Target, large ribosomal subunit protein eL22: MSAAAASTPVAASAAAPKVKTVAPKRIGKVQKKKPQRFIVDCSHPVEDAIIKIAELEKFFHDRIKVEGKINNLGRHIAITTDASKVTVTANDIPLSKRYLKYLTNKFLKKSQLRDYLHVVSTSPTTYELRYFKIAADEEADE

Starting nanobody, numbered sequentially along the chain: DVQLVESGGGLVQPGGSLRLSCAASESLSSKYILAWYRQGPGEQRELVAVILSKRLQTYADSVKGRFTISRDNAKNMVYLLMSNLRPEDTAVYYCNRTRSDPWGQGTQVTVSS

Backbone model:
């Protein structure tokens, strides 16, 4: 059968053993990510004077670890409040929403509030502190 | 549900003291969050003091250091000890569980010379 003449040259130049280019590793530039922002909404317990929002803010300030160290927030973590909510904003470092739940529960335990309040996720970025409902028939341990 | 009845109000001079009592209609669960509120003439009801346990109480800034809330679950009682009373403490005082309805009749406290 007739051979089709292919003009595809073997690229002998592919074997040009010129400079061994160690391909420069492209140093991945850290892309600026939008800040992650999480909210802990304490409206009910703050209104009932059971929680002072400044105490939760201070607790987060003192306990959030950056690079494995507490009290190392720097420019990475900003903690702000309004009257009843604490907002934690993470710049250029990862911060998990679950980590804030863990810390919020630690705050409730330290404050002896775990019997009265629990942490509920109400949106992808928001937790809310809600009261447990107690049954009318429960007996108190005294 | 549990009903709470206030008593112990009266007329007192500035600088005086008064103890309010709150009797529960049934056993107080240690899990109840109990509070005293007050409502002055033409004002909205405001929180005065909250008690969660014998060691865990909070107070409005306006009364901190002057008022003491306590509870006696064996007697089904909540108390508010008021000291160094001022004319602005004049109000009807209510005892209730936090975020509970209905309200009782309250007890009138009048601080006047």

All structures and effects on binding are computed predictions, not measurements.

## Variant 1

The variant combining L52→H, T98→K and R99→Y is predicted to bind far worse than the starting design, which serves as the initial reference. In the reference, binder L52 lies against target I50 and Y116, binder T98 rests on target D48, and binder R99 forms salt bridges with target E47 and D48. Tyrosine cannot keep those bridges, but the variant has no reliable pose and no single change can be blamed.

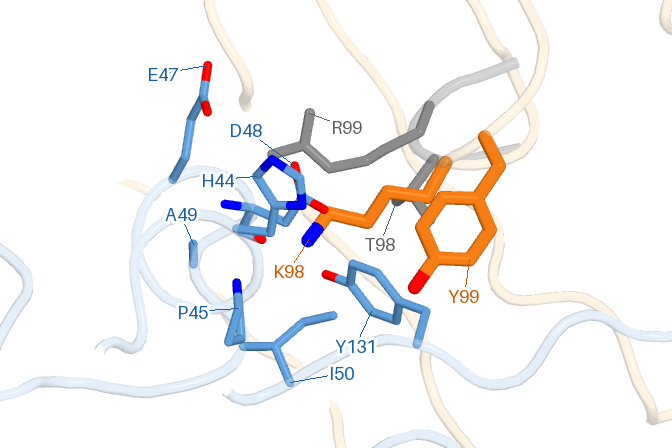
R99→Y and T98→K laid onto the reference pose near target E47, D48 and Y131, with old side chains gray, new ones orange and target residues blue. In every panel, a dashed line is a polar contact in that particular model; only those that persist from model to model count as bonds in the text.

## Variant 2

The binder is modified through S30→L, and its predicted affinity falls. Binder S30, in CDR1, only grazes target Y116. The leucine variant cannot be placed with confidence, and so marginal a contact does not explain the loss.

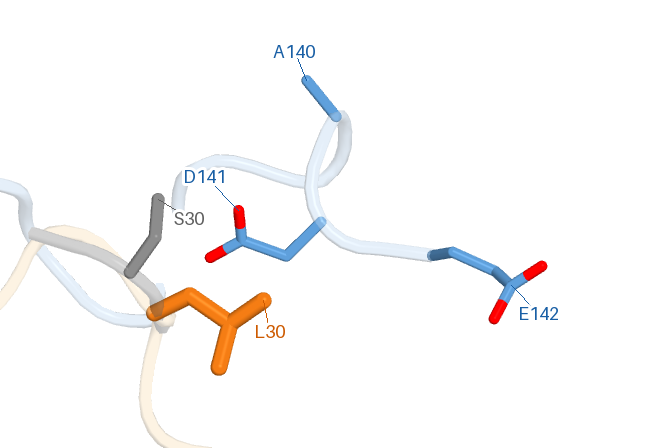
S30→L with target A140, D141 and E142.

## Variant 3

The variant with L28→A, K31→S, Y32→F and I33→V is expected to lose affinity. Binder L28 has no stable contact in the reference, whereas K31 and Y32 meet target I134, and binder I33 sits against target I50, Y116 and Y131. Each change trims a CDR1 side chain, which may loosen this packing, although the new pose is uncertain.

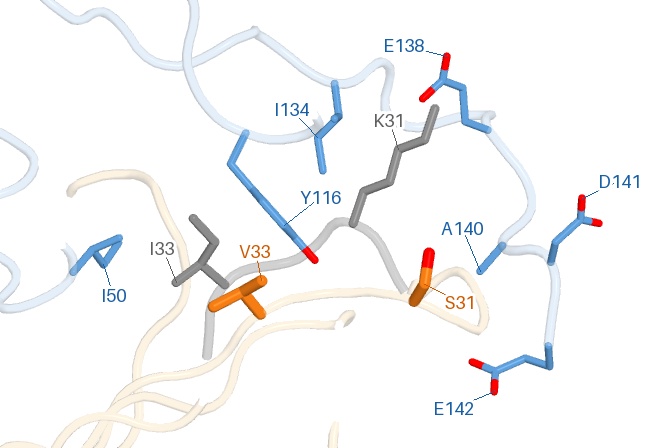
K31→S and I33→V laid onto the reference pose near target I50, Y116 and I134.

## Variant 4

The binder bearing S30→P, T58→S and D101→S is predicted to engage the target more tightly than the reference does, and becomes the new reference. Binder P30 brushes target Y116 as serine did, and binder S58 keeps threonine's hydrogen bond to the backbone of target A49. Position 101 in CDR3 still has no steady partner. These contacts do not explain the gain; proline might stiffen CDR1, but its effect is not isolated.

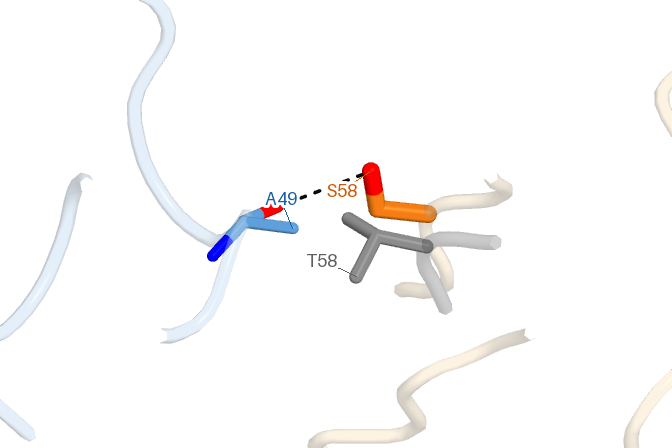
T58→S with target A49.

## Variant 5

For V50→W, the prediction is much worse binding. Binder V50, in CDR2, makes a nonpolar contact with target I50, and no dependable pose emerges with tryptophan. The indole ring is probably too large for a space that accommodates valine.

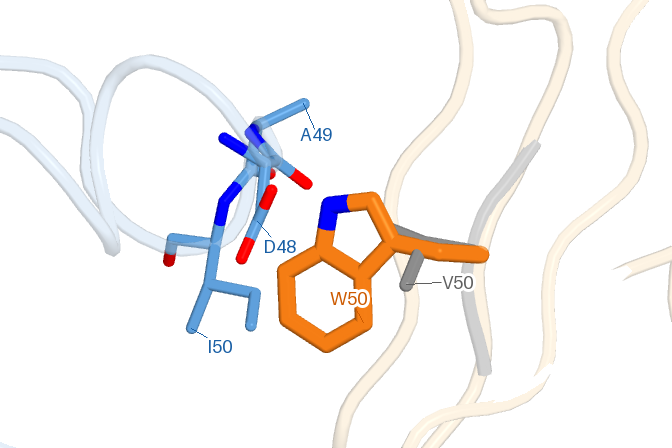
V50→W laid onto the reference pose near target D48, A49 and I50.

## Variant 6

With L56→H, S58→F and R99→H introduced, computed affinity drops. Binder H56 still touches target Q112, while binder F58 trades the backbone hydrogen bond for packing against target A49 and I50. Binder H99 stays at arginine's site and hydrogen-bonds to target D48 and the backbone of target H44, but the salt bridges are gone. The new contacts apparently fail to make up for those lost.

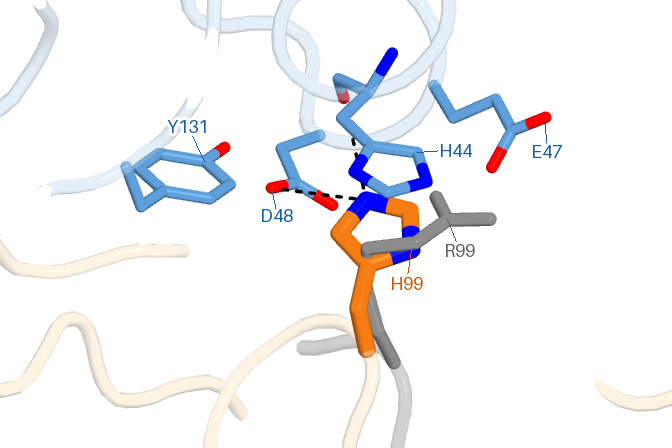
R99→H with target H44, E47, D48 and Y131.

## Variant 7

The K31→G, Y32→G and T98→S variant is expected to lose much of its affinity. In the reference, binder K31 skims target Y116, binder Y32 rests on target I134, and binder T98 meets target D48. The variant's placement is unresolved. Adjacent glycines may make CDR1 too flexible, and the smaller side chains offer less surface for packing.

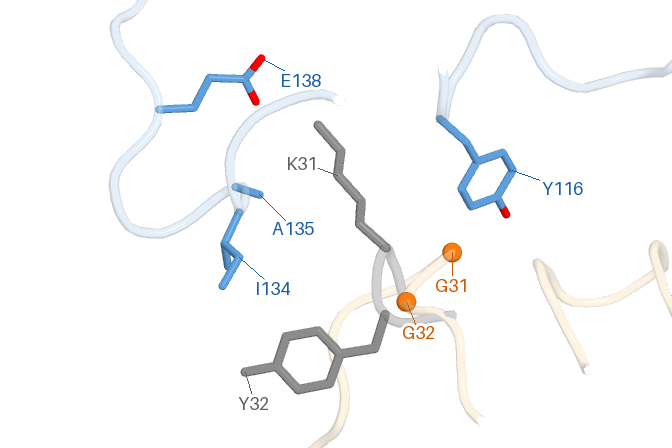
K31→G and Y32→G laid onto the reference pose near target Y116 and I134.

## Variant 8

The binder bearing R99→N is predicted to engage the target far less tightly than the reference does. From CDR3, arginine lies against target H44 and Y131 and pairs with the acidic E47 and D48 on a target helix. Asparagine is shorter and neutral, and gives no reliable pose. This isolated change suggests that arginine's reach, its charge or both matter here.

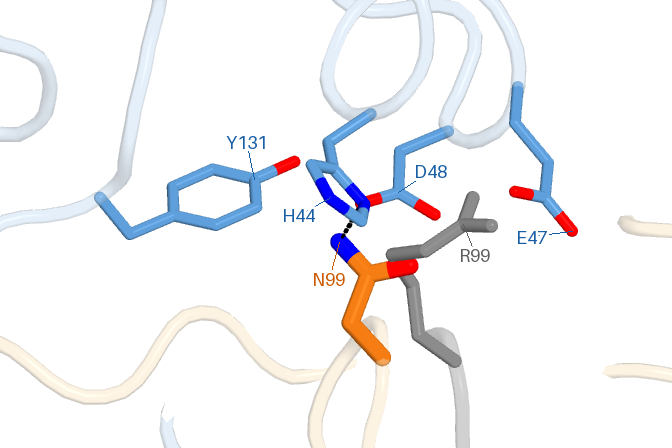
R99→N with target H44, E47, D48 and Y131.

## Variant 9

The combination of I33→T, S58→Y, R97→K and T98→M binds far worse in the prediction. In the reference, binder I33 covers target I50, Y116 and Y131, and binder S58 bonds to the backbone of target A49. Binder R97 and T98 rest on target I134 and D48, respectively. Added polarity at 33 or bulk at 58 could be responsible, but the pose is uncertain and the changes cannot be separated.

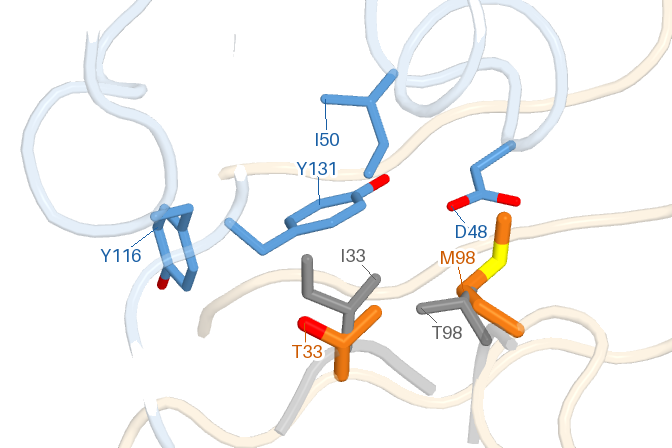
I33→T and T98→M laid onto the reference pose near target D48, I50, Y116 and Y131.

## Variant 10

The binder is modified through I33→D, L56→Y, S58→L and R99→Y, and its predicted affinity falls steeply. No trustworthy pose results. In the reference arrangement, binder D33 would bring a charge against target I50, Y116 and Y131, and binder Y56 would add bulk beside target Q112. The side-chain hydrogen bond from binder position 58 and the salt bridges from 99 would also disappear. Any of these could contribute.

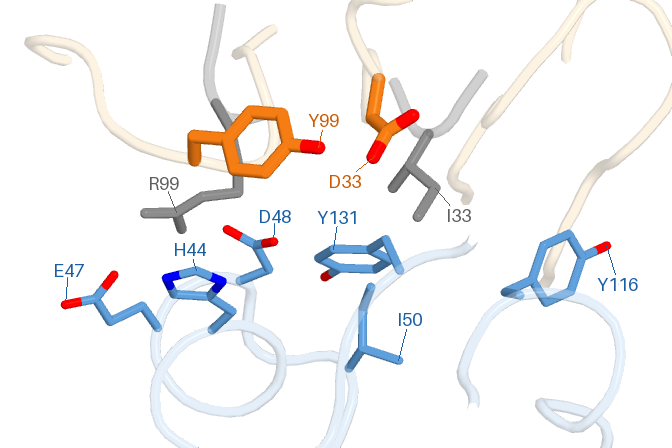
R99→Y and I33→D with target E47, D48, I50, Y116 and Y131.

## Variant 11

The T98→I variant is expected to gain a great deal of affinity, and replaces variant 4 as the reference. Binder I98 retains the contact with target D48 and also reaches target Y131, while neighboring binder R99 gains a hydrogen bond to the backbone of target H44. Isoleucine keeps threonine's branched shape but has an ethyl group in place of the hydroxyl. The extra nonpolar surface probably suits the tyrosine ring and may help seat the arginine.

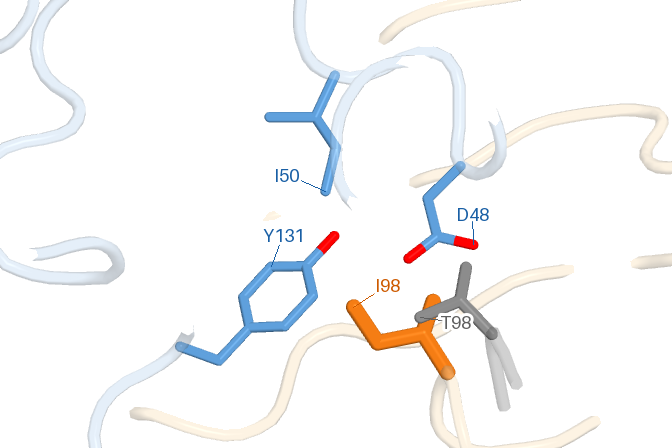
T98→I with target D48, I50 and Y131.

## Variant 12

The binder bearing S29→F, Y32→A, S53→K and Q57→T is predicted to engage the target more tightly, and is carried forward as the reference. Binder S53 only grazed target Y116, whereas the longer K53 hydrogen-bonds to target Q112. Binder S58 also gains packing against target A49. Binder positions 29 and 57 still lack stable contacts, and A32 keeps only a light touch on target I134. The lysine's bond is a plausible but unisolated source of the gain, and the ring at binder position 32 appears dispensable here.

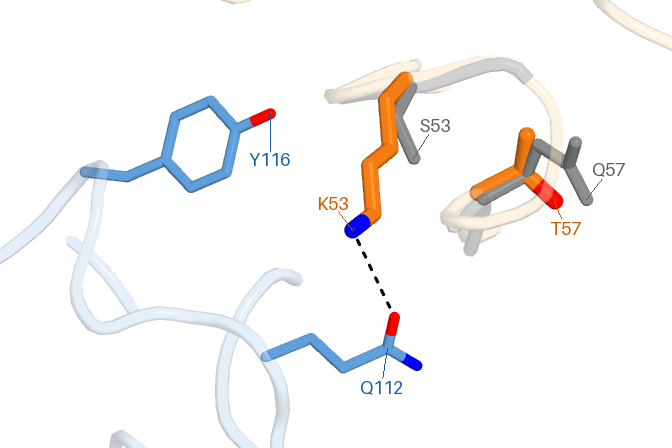
S53→K and Q57→T with target Q112 and Y116.

## Variant 13

For S58→L, the computed result is far worse binding. Leucine meets target I50 but gives up serine's packing and backbone hydrogen bond with target A49. Binder L47 also loses contact with target A49, as does binder K31 with target I134. Together with the losses in variants carrying phenylalanine or tyrosine here, this suggests that binder position 58 needs a small hydroxyl side chain.

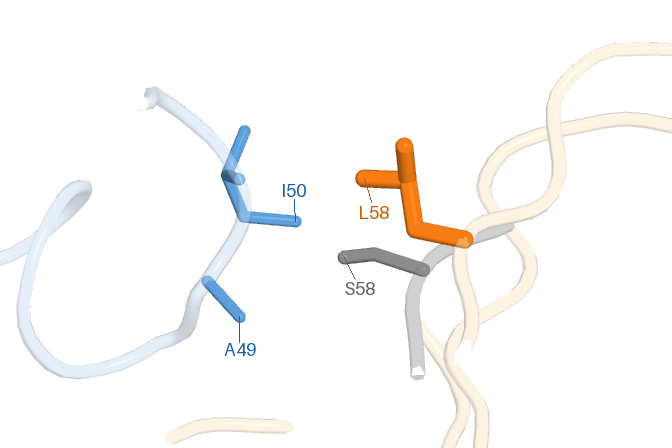
S58→L with target A49 and I50.

## Variant 14

With K31→V introduced, predicted affinity declines. Both lysine and valine lie against target I134, so the contacts do not account for the difference. A branched hydrophobic residue is not automatically an improvement beside a nonpolar partner.

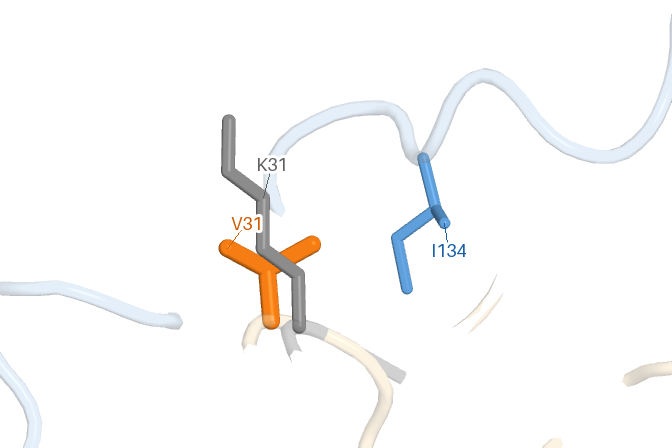
K31→V with target I134.

## Variant 15

The R99→I variant is expected to suffer a large loss of affinity. Isoleucine still touches target Y131, but loses the salt bridges to target E47 and D48 and the contacts with target H44. The binder shifts, and its K31 and R97 come away from target I134. As with asparagine, a shorter neutral residue seems unable to anchor CDR3 on the acidic helix.

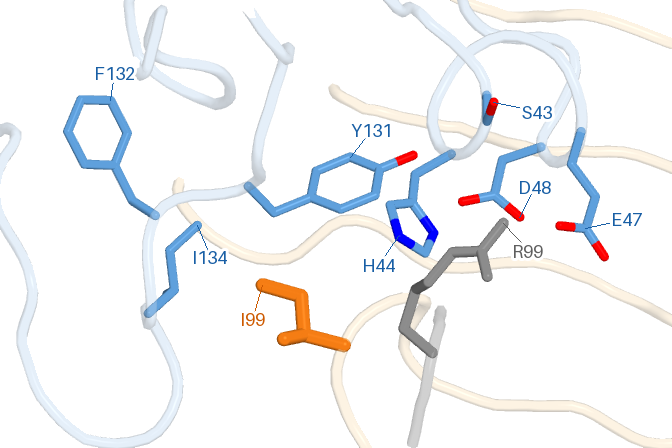
R99→I with target H44, E47, D48, Y131 and I134.

## Variant 16

The binder bearing S27→P, L28→S, K53→R and L56→I is predicted to hold the target far less tightly than the reference does. Binder R53 exchanges the bond to target Q112 for a salt bridge with target D115 and a hydrogen bond to target Y116. Binder I56 stays against target Q112, binder S28 settles onto target I134, and binder P27 loses serine's faint contacts. The pose moves, however, breaking the salt bridge from binder R97 to target D137 and separating binder R99 from target Y131. These CDR3 losses may outweigh the local gains.

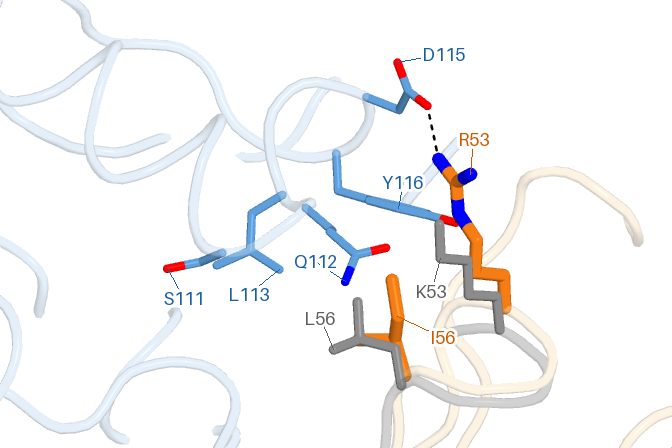
K53→R and L56→I with target Q112, D115 and Y116.

## Variant 17

The variant combining P30→S, T57→I, I98→N and S101→G is computed to bind far worse. Of these binder positions, only 98 steadily contacts the target in the reference, at D48 and Y131. Replacing its nonpolar side chain with an amide is a likely cause, although the pose is unresolved and the other changes could alter the loops.

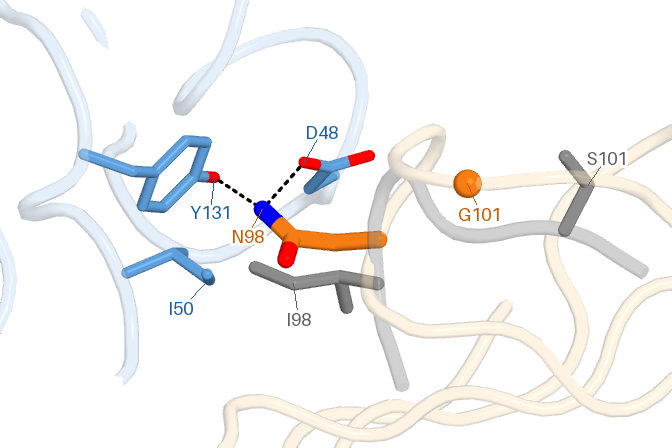
I98→N and S101→G with target D48, I50 and Y131.

## Variant 18

The binder is modified through L28→Y, L56→I, I98→H and R99→H, and its predicted affinity falls sharply. In the reference, binder L28 brushes target I134 and A136, binder L56 meets target Q112, and binder I98 and R99 together cover target H44, E47, D48 and Y131. The variant has no dependable pose. Histidines, polar and mostly uncharged, probably reproduce neither isoleucine's packing nor arginine's salt bridges.

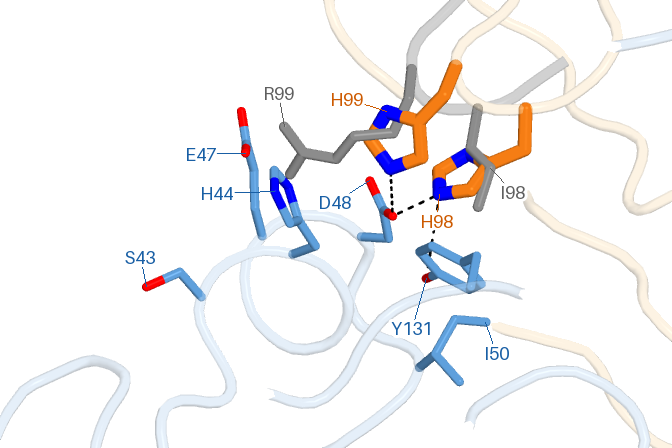
R99→H and I98→H with target H44, E47, D48 and Y131.

## Resulting design

Variant 12 is the best overall, with a confidently modeled interface and far better predicted binding than the start. It carries S29→F, S30→P, Y32→A, S53→K, Q57→T, T58→S, T98→I and D101→S.

Final sequence: DVQLVESGGGLVQPGGSLRLSCAASESLFPKAILAWYRQGPGEQRELVAVILKKRLTSYADSVKGRFTISRDNAKNMVYLLMSNLRPEDTAVYYCNRIRSSPWGQGTQVTVSS

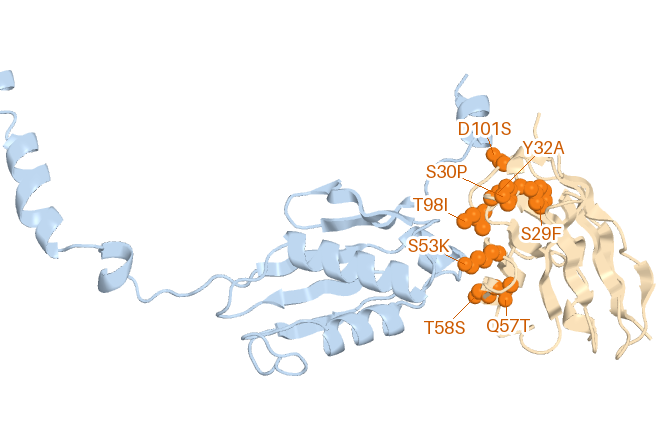
The final complex, with the target pale blue, the binder pale orange and side chains that differ from the start as orange spheres.

The predictions favor a CDR3 with arginine at 99, pairing with target E47 and D48, and nonpolar isoleucine at 98, against target D48 and Y131. In CDR2, they favor a small hydroxyl residue at 58 for the backbone of target A49, and compact valine at 50 against target I50. Isolated changes support each of these preferences, as well as lysine over valine at binder position 31.

Other features rest on modeled contacts and combined changes. Binder I33 and L52 supply aliphatic surface for target I50 and Y116, binder K53 and L56 engage target Q112, and binder R97 reaches target I134 and D137.

The predictions disfavor short neutral residues at binder position 99, bulk at 50 or 58 and, less certainly, polar residues at 33 or 98. New contacts are not expected to help when they come at the cost of the CDR3 anchor or the hydrogen bond to target A49.